Mutating a nanobody against an alginate lyase domain protein

The nanobody in this study covered a patch of strands, loops and helix on an alginate lyase 2 domain-containing protein from Pararhizobium antarcticum. The patch mixed basic side chains with aspartates and hydrophobic groups. All structures and binding changes described here were computed, and none was measured.

Target sequence, possibly one domain of the protein: MDGQGDEYQWRIADGGHLAATLVVDELPMTSASKPGRIIIGQIHGPDDELCRLYFDNGKLYFMDDKAGEAMEETQFDLVDTAGNPTNIRLGDEFSYTIDVDGKSLVVSATHEGTTYSATDIISRFWVDKDLYFKAGAYIQVGKPGSKARAVGTGQGKVTFTALTRPTHDIFRKPSAREIDQDDDSEG

Starting nanobody: QVQLVESGGGVVQAGGSLRLSCAASGSNFRLDTVAWYRQAPGNVRRLVAAILGDDDEINYEDSVRGRFTISRDNAENTVSLQMNSLKPEDTAIYYCNVDYLDRDSDSWHASWGQGTQVTVSS

Structure prediction before any mutation:
Amino acid sequence: MDGQGDEYQWRIADGGHLAATLVVDELPMTSASKPGRIIIGQIHGPDDELCRLYFDNGKLYFMDDKAGEAMEETQFDLVDTAGNPTNIRLGDEFSYTIDVDGKSLVVSATHEGTTYSATDIISRFWVDKDLYFKAGAYIQVGKPGSKARAVGTGQGKVTFTALTRPTHDIFRKPSAREIDQDDDSEG
Amino acid sequence: QVQLVESGGGVVQAGGSLRLSCAASGSNFRLDTVAWYRQAPGNVRRLVAAILGDDDEINYEDSVRGRFTISRDNAENTVSLQMNSLKPEDTAIYYCNVDYLDRDSDSWHASWGQGTQVTVSS
Repeated sequence: MDGQGDEYQWRIADGGHLAATLVVDELPMTSASKPGRIIIGQIHGPDDELCRLYFDNGKLYFMDDKAGEAMEETQFDLVDTAGNPTNIRLGDEFSYTIDVDGKSLVVSATHEGTTYSATDIISRFWVDKDLYFKAGAYIQVGKPGSKARAVGTGQGKVTFTALTRPTHDIFRKPSAREIDQDDDSEG
Repeated sequence: QVQLVESGGGVVQAGGSLRLSCAASGSNFRLDTVAWYRQAPGNVRRLVAAILGDDDEINYEDSVRGRFTISRDNAENTVSLQMNSLKPEDTAIYYCNVDYLDRDSDSWHASWGQGTQVTVSS
């Protein structure tokens, strides 16, 4: 079993559920002296990501990929019933879920008692792919000339207090921050 | 490549109706999942209604269930959204989205229309 970082592969037909409770402790900085975003949850396929959940200076949104091509991605902001986005501060506890049921993708978050969500329909491209969940702090800044989407420095740090997946709950003890390399470069 | 053209948007009084249409054109393709999305002023794009390709299951956003009806005409490669009992909060740009099979490459793709404005006045 040689899946580095892979715990469980599933198909769209099986459905999938990732749930996490976490705190974002630190964000990297862009070269423009603005907080850089991190990815905190994903649905990953063989070569690309179906879904990437971003923490972008307190705003949660996901990108989904309708056809496995970079130019087909669409942004879906997580909003409450009134359409307000999240505003999660560093140090705030919040939870999120990434749910696949049939071709329905639902991403939800709860912060200070309010639920925010966004939904999309998963493209047929993904139906026959082996998928897995990832959770962590995946930095989206890098040095000039790197594969990162923005130039910047610093770290992304998150602390997970709970993490569960499709068939068995996986509880993680609150732990040392999961500091990541840019995992998107593996793609 | 499949191109989508939406039509049927406009200005309507609250309680009124509109029918949106989305025409797909291209070479040697077959539509699968078809959907309408909308983007209200100051908000993000959200799913409104979809017909899933495999089993024709129809999904609606809760706020439009019972008022909106999505339909498709496979012979004409068109997708429609009948919108009844319109409310001011239905004001948005409406976008058509489809999955399709490109029969020349035997591969799946998606396409977006450019959008059509719906404005519901009180």

Residues are numbered sequentially along each chain, without an antibody numbering scheme. In the starting model, the nanobody's framework lay against target K66, F76, D77, D120 and I121, with Y37 hydrogen bonding to K66 and D120. Nanobody D32 in CDR1 and D54 in CDR2 formed salt bridges with target K103 and R124, while CDR3 reached K66, S123 and R124. Each variant was made from the running best and compared with it, beginning with this design.

1. N97K, in CDR3, was predicted to bind far worse. Nanobody N97 had only grazed target K66, and with lysine in its place the complex could not be modelled reliably, so there were no new contacts to inspect. The position may have little tolerance for a longer or charged side chain, particularly a positive one beside a target lysine. The starting design remained the running best.

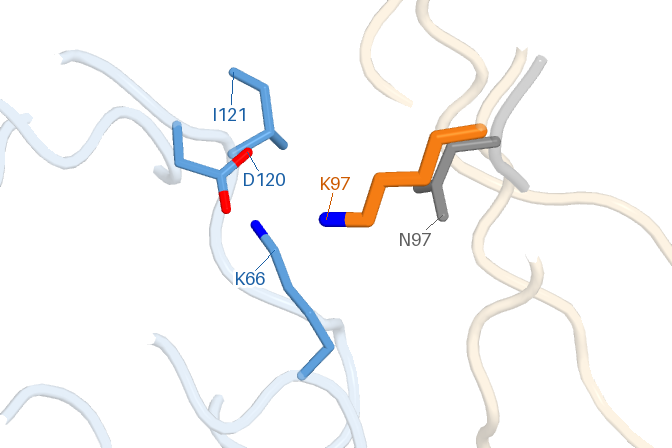
N97K near target K66, D120 and I121, with the old side chain in gray, the new one in orange and the target's residues in blue. Only one of the repeated predictions is pictured each time, with dashes for its possible hydrogen bonds; only those that persist from model to model count as bonds in the text.

2. T33N, in CDR1, was predicted to bind better. The threonine had made only marginal contact with target K103 and I121, whereas the asparagine rested against I121. Asparagine reaches a little farther than threonine while staying neutral, which may have let it close a gap at the interface. This variant became the running best.

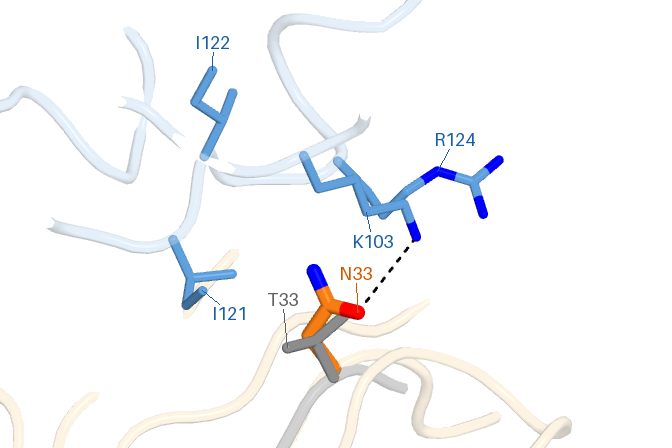
T33N with target K103, I121, I122 and R124.

3. D32E/N33G/W108Q, spanning CDR1 and CDR3, was expected to reduce affinity greatly. In the running best, nanobody D32 paired with target K103 and R124, N33 lay against I121, and W108 lay against R124. The variant found no dependable placement on the target. It had lengthened an acid, removed a side chain and given up an aromatic ring all at once, so the loss could not be assigned to any one mutation. None was kept.

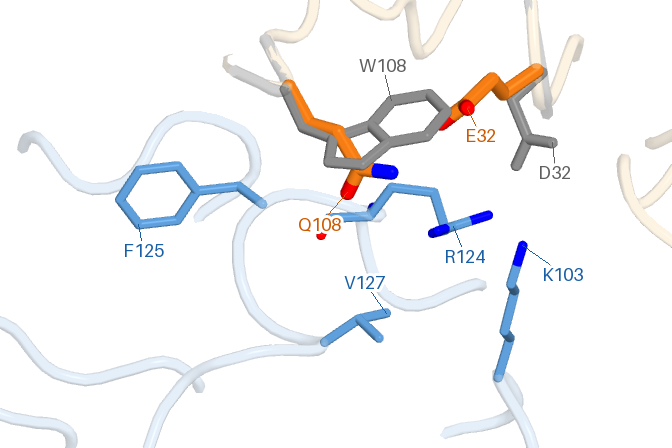
W108Q and D32E, laid onto the earlier design's pose, with target K103, R124, F125 and V127.

4. L52V, in CDR2, was predicted to bind worse. Leucine had contacted target I121, and valine touched both I121 and K103. The added neighbor evidently did not make a better interface, perhaps because the smaller valine offered less hydrophobic surface to bury. Leucine stayed.

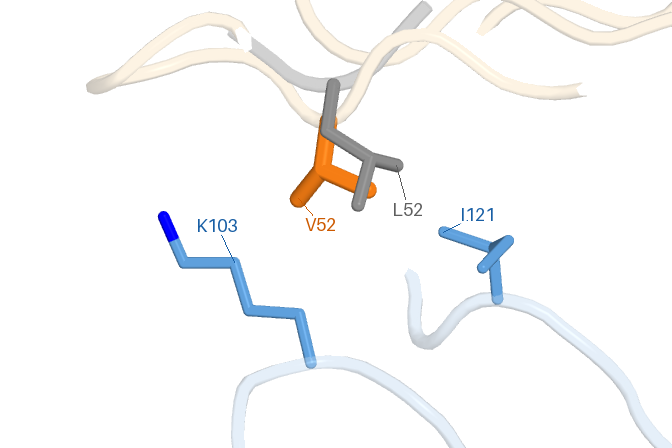
L52V beside target K103 and I121.

5. With N33D, a reduction in affinity was expected. The CDR1 aspartate formed a salt bridge with target K103 but gave up the asparagine's contact with I121. The two side chains are nearly the same shape, so the result suggested that a neutral group suited this spot beside a hydrophobic residue better than a charge. The running best kept N33.

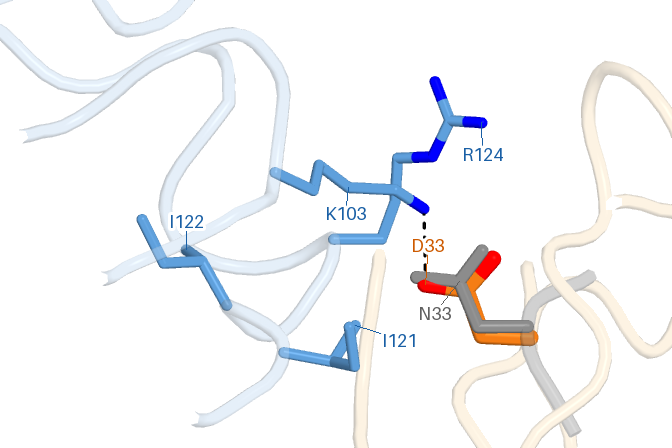
N33D among target K103, I121, I122 and R124.

6. L52I was predicted to bind about as well as the running best. Isoleucine kept leucine's contact with target I121 and also reached K103, as valine had. Since isoleucine matches leucine in size and valine is smaller, hydrophobic bulk seemed to matter more at this CDR2 position than branching. The mutation was not carried forward.

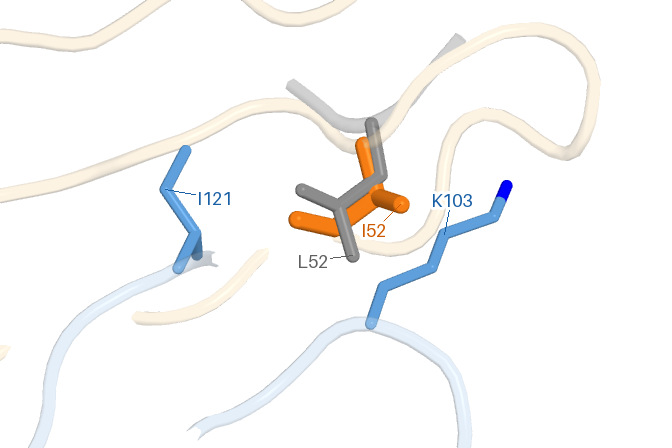
L52I next to target K103 and I121.

7. D32G was expected to leave affinity essentially unchanged. The CDR1 aspartate had lain against target R124 and formed salt bridges with it and K103, while glycine made no lasting contact. Elsewhere, nanobody N33 came up against R124 and D99 lost its packing with S123. The new N33 contact may have compensated, or the salt bridges may have contributed little, as is common for ion pairs exposed to water. D32 was retained.

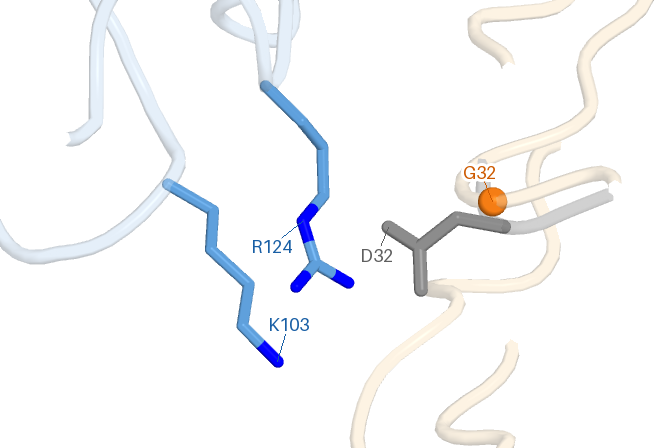
D32G with target K103 and R124.

8. D32W/D99Q/W108E was predicted to bind far worse. Besides the contacts of D32 and W108 with target R124, this variant altered those of D99 in CDR3, which had hydrogen bonded to target S123 and to the backbone of R124. No trustworthy model of the complex emerged. Placing a glutamate at a position next to the arginine had not been enough to rescue the combination, but the separate effects were unknown. The running best stood.

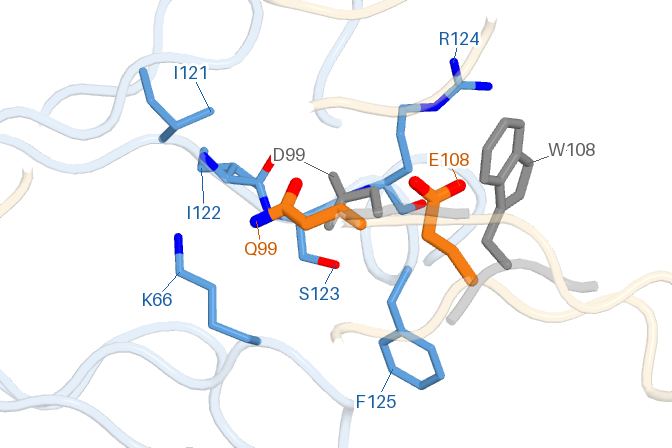
W108E and D99Q on the earlier design's pose, with target K66, I121, I122, S123, R124 and F125.

9. For A50E/N97Y/D99G, a large drop in affinity was expected. Nanobody A50 in CDR2 had sat against target I121, N97 had brushed K66, and D99 had bonded to S123 and R124. The variant's position on the target was left uncertain. A charge against I121, crowding near K66 and the missing aspartate were all plausible causes, and the variant was set aside.

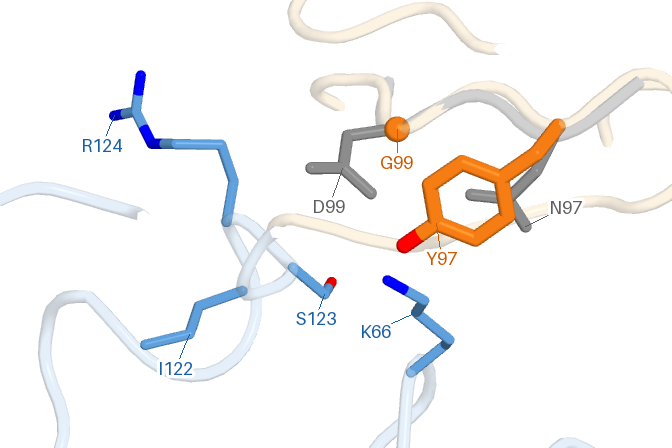
D99G and N97Y, superimposed on the earlier design's pose, with target K66, I122, S123 and R124.

10. D99P was predicted to bind far worse. The aspartate had fitted against target S123 and hydrogen bonded to it and to the R124 backbone, and the proline variant gave no reliable complex. Proline's side chain cannot make those bonds, and its ring may also have distorted CDR3. This single mutation showed that position 99 was sensitive in its own right, and D99 stayed.

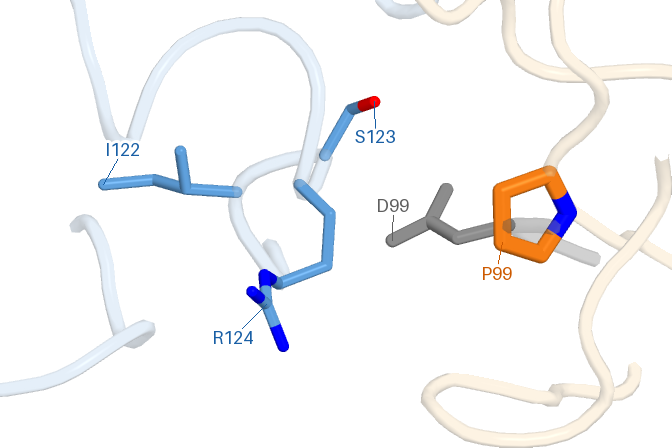
D99P, placed in the earlier design's pose, beside target I122, S123 and R124.

11. N33F/N97D/D99E was expected to reduce affinity sharply. The original side chains had met target I121, K66 and the S123 and R124 pair, respectively, and the variant could not be placed with confidence. Glutamate preserved the charge at position 99 but added length, which could have misaligned its hydrogen bonds. The other two mutations might equally have been responsible, and all three were dropped.

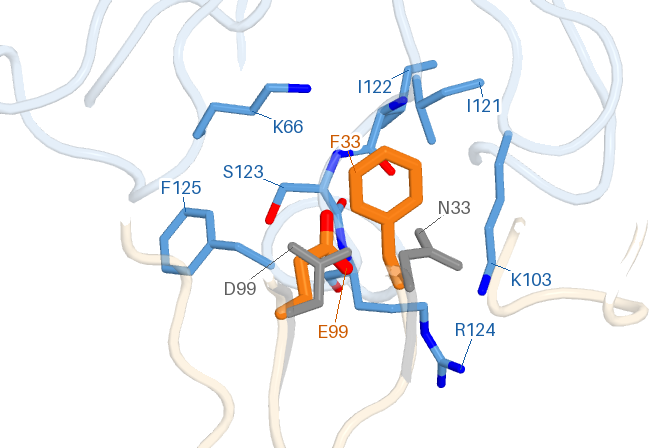
D99E and N33F, laid onto the earlier design's pose, with target K66, K103, I121, I122, S123, R124 and F125.

12. L52F was predicted to bind better. Where leucine had contacted target I121, the phenylalanine lay against both I121 and K103. Nanobody D55 also gained a salt bridge with K103, while D32 lost its own. Valine and isoleucine had reached the same target residues without benefit, so the likely advantage was a broad ring able to cover both the isoleucine and the lysine's hydrocarbon stem. The variant, carrying T33N and L52F, became the running best.

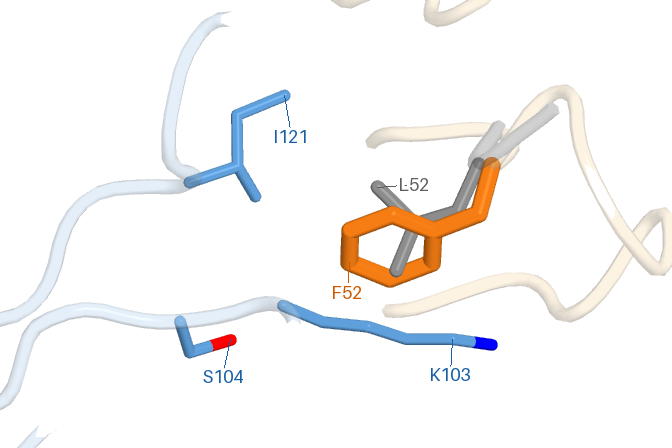
L52F with target K103, S104 and I121.

13. W108F, in CDR3, was expected to reduce affinity greatly. Tryptophan had rested on target R124 and F125, and phenylalanine still touched both, although nanobody D99 lost its packing against R124. These contacts did not fully explain so large an effect. The bigger, more electron-rich indole may have been a better partner for the arginine and helped hold it near D99. W108 was kept.

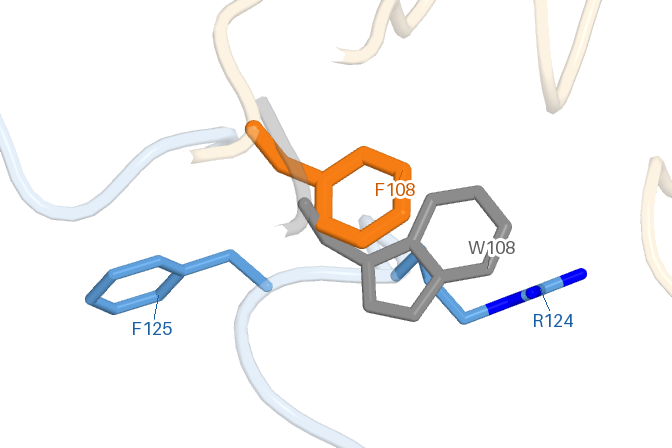
W108F against target R124 and F125.

14. F52T was predicted to bind far worse. Threonine contacted target K103 and I121 just as phenylalanine had, so the identity of the neighbors did not account for the difference. The result did fit the series at this CDR2 position, where the small valine and the small, polar threonine fared poorly, leucine and isoleucine were comparable, and phenylalanine led. The extent of hydrophobic cover was the likely reason, and F52 remained.

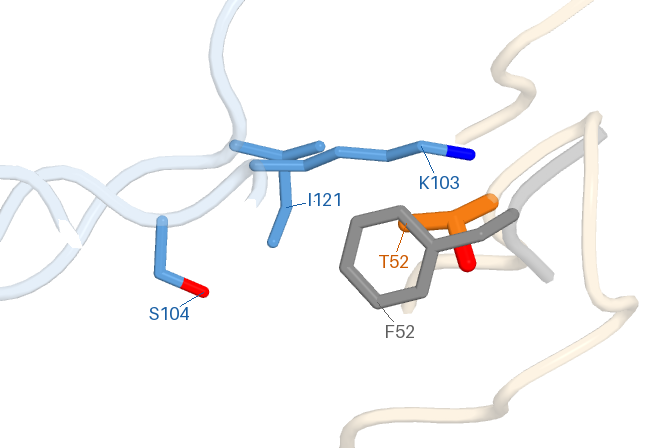
F52T beside target K103, S104 and I121.

15. R30S/E57S/I58T was expected to enhance affinity. Position 30 in CDR1 and position 58 in CDR2 made no persistent contact with the target before or after. In CDR2, E57 had formed a salt bridge with target K103, which the serine only skimmed, and framework L47 gained a contact with target D120. The contacts offered no clear explanation, and no single mutation could be credited. All three were carried into the new running best.

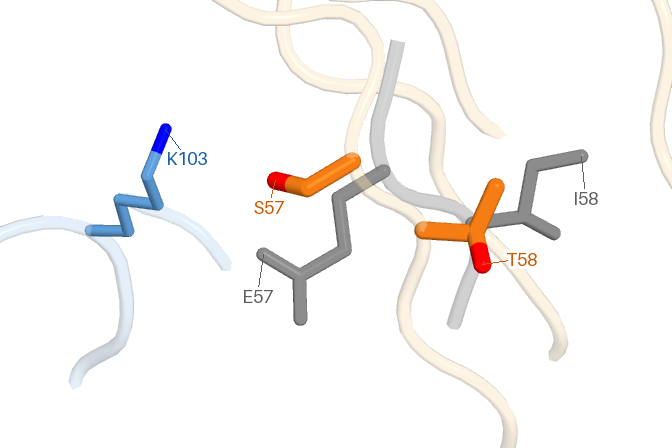
E57S and I58T near target K103.

16. D99N was predicted to bind far worse. The CDR3 aspartate had nestled against target S123 and R124, hydrogen bonding to the serine and to the arginine's backbone, and with asparagine no convincing complex was obtained. This mutation kept the shape while removing the charge and turning one hydrogen bond acceptor into a donor. Together with the other replacements at position 99, it suggested that the site needed the short carboxylate itself. The running best was unchanged.

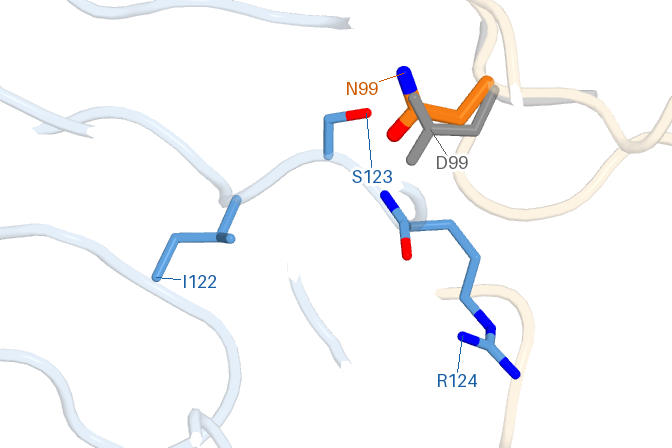
D99N, overlaid on the earlier design's pose, with target I122, S123 and R124.

The best design overall was the variant from step 15, which differed from the start by R30S/T33N/L52F/E57S/I58T. It was predicted to bind far better than the starting nanobody, and its interface was modelled with confidence.

Final nanobody: QVQLVESGGGVVQAGGSLRLSCAASGSNFSLDNVAWYRQAPGNVRRLVAAIFGDDDSTNYEDSVRGRFTISRDNAENTVSLQMNSLKPEDTAIYYCNVDYLDRDSDSWHASWGQGTQVTVSS

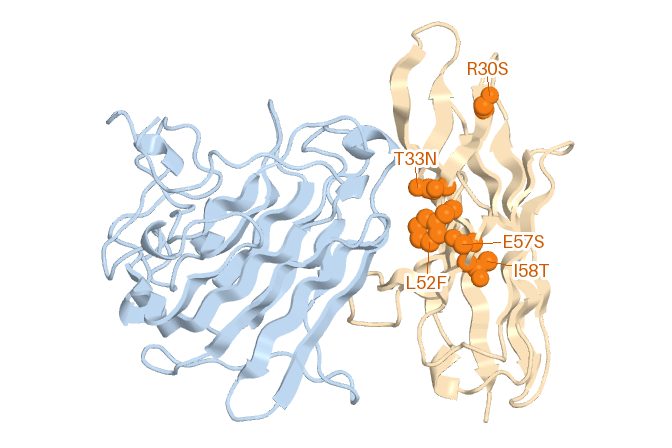
The whole final complex, with the target in pale blue, the nanobody in pale orange and the side chains that differ from the start as orange spheres.

On this target, the predictions favored a binder that held the stretch from S123 to F125 with an aspartate at nanobody position 99 and a tryptophan at 108. They favored a large hydrophobic ring at 52 over target K103 and I121, and a neutral asparagine at 33, which in the final model hydrogen bonded to the backbone of target I122. Nanobody D54 and D55 paired with K103, and framework Y37, V44, L47 and W112 covered the region around target K66, Q75, F76, D77 and D120, although these positions were never varied.

The predictions disfavored even conservative replacements of nanobody D99 or W108, small side chains at 52, lysine at 97 and aspartate at 33. Salt bridges to target K103 were a poor guide, since one was gained in a variant predicted to bind worse and others were lost at no apparent cost. The models instead favored close hydrophobic cover of target I121, together with the aspartate and tryptophan around R124.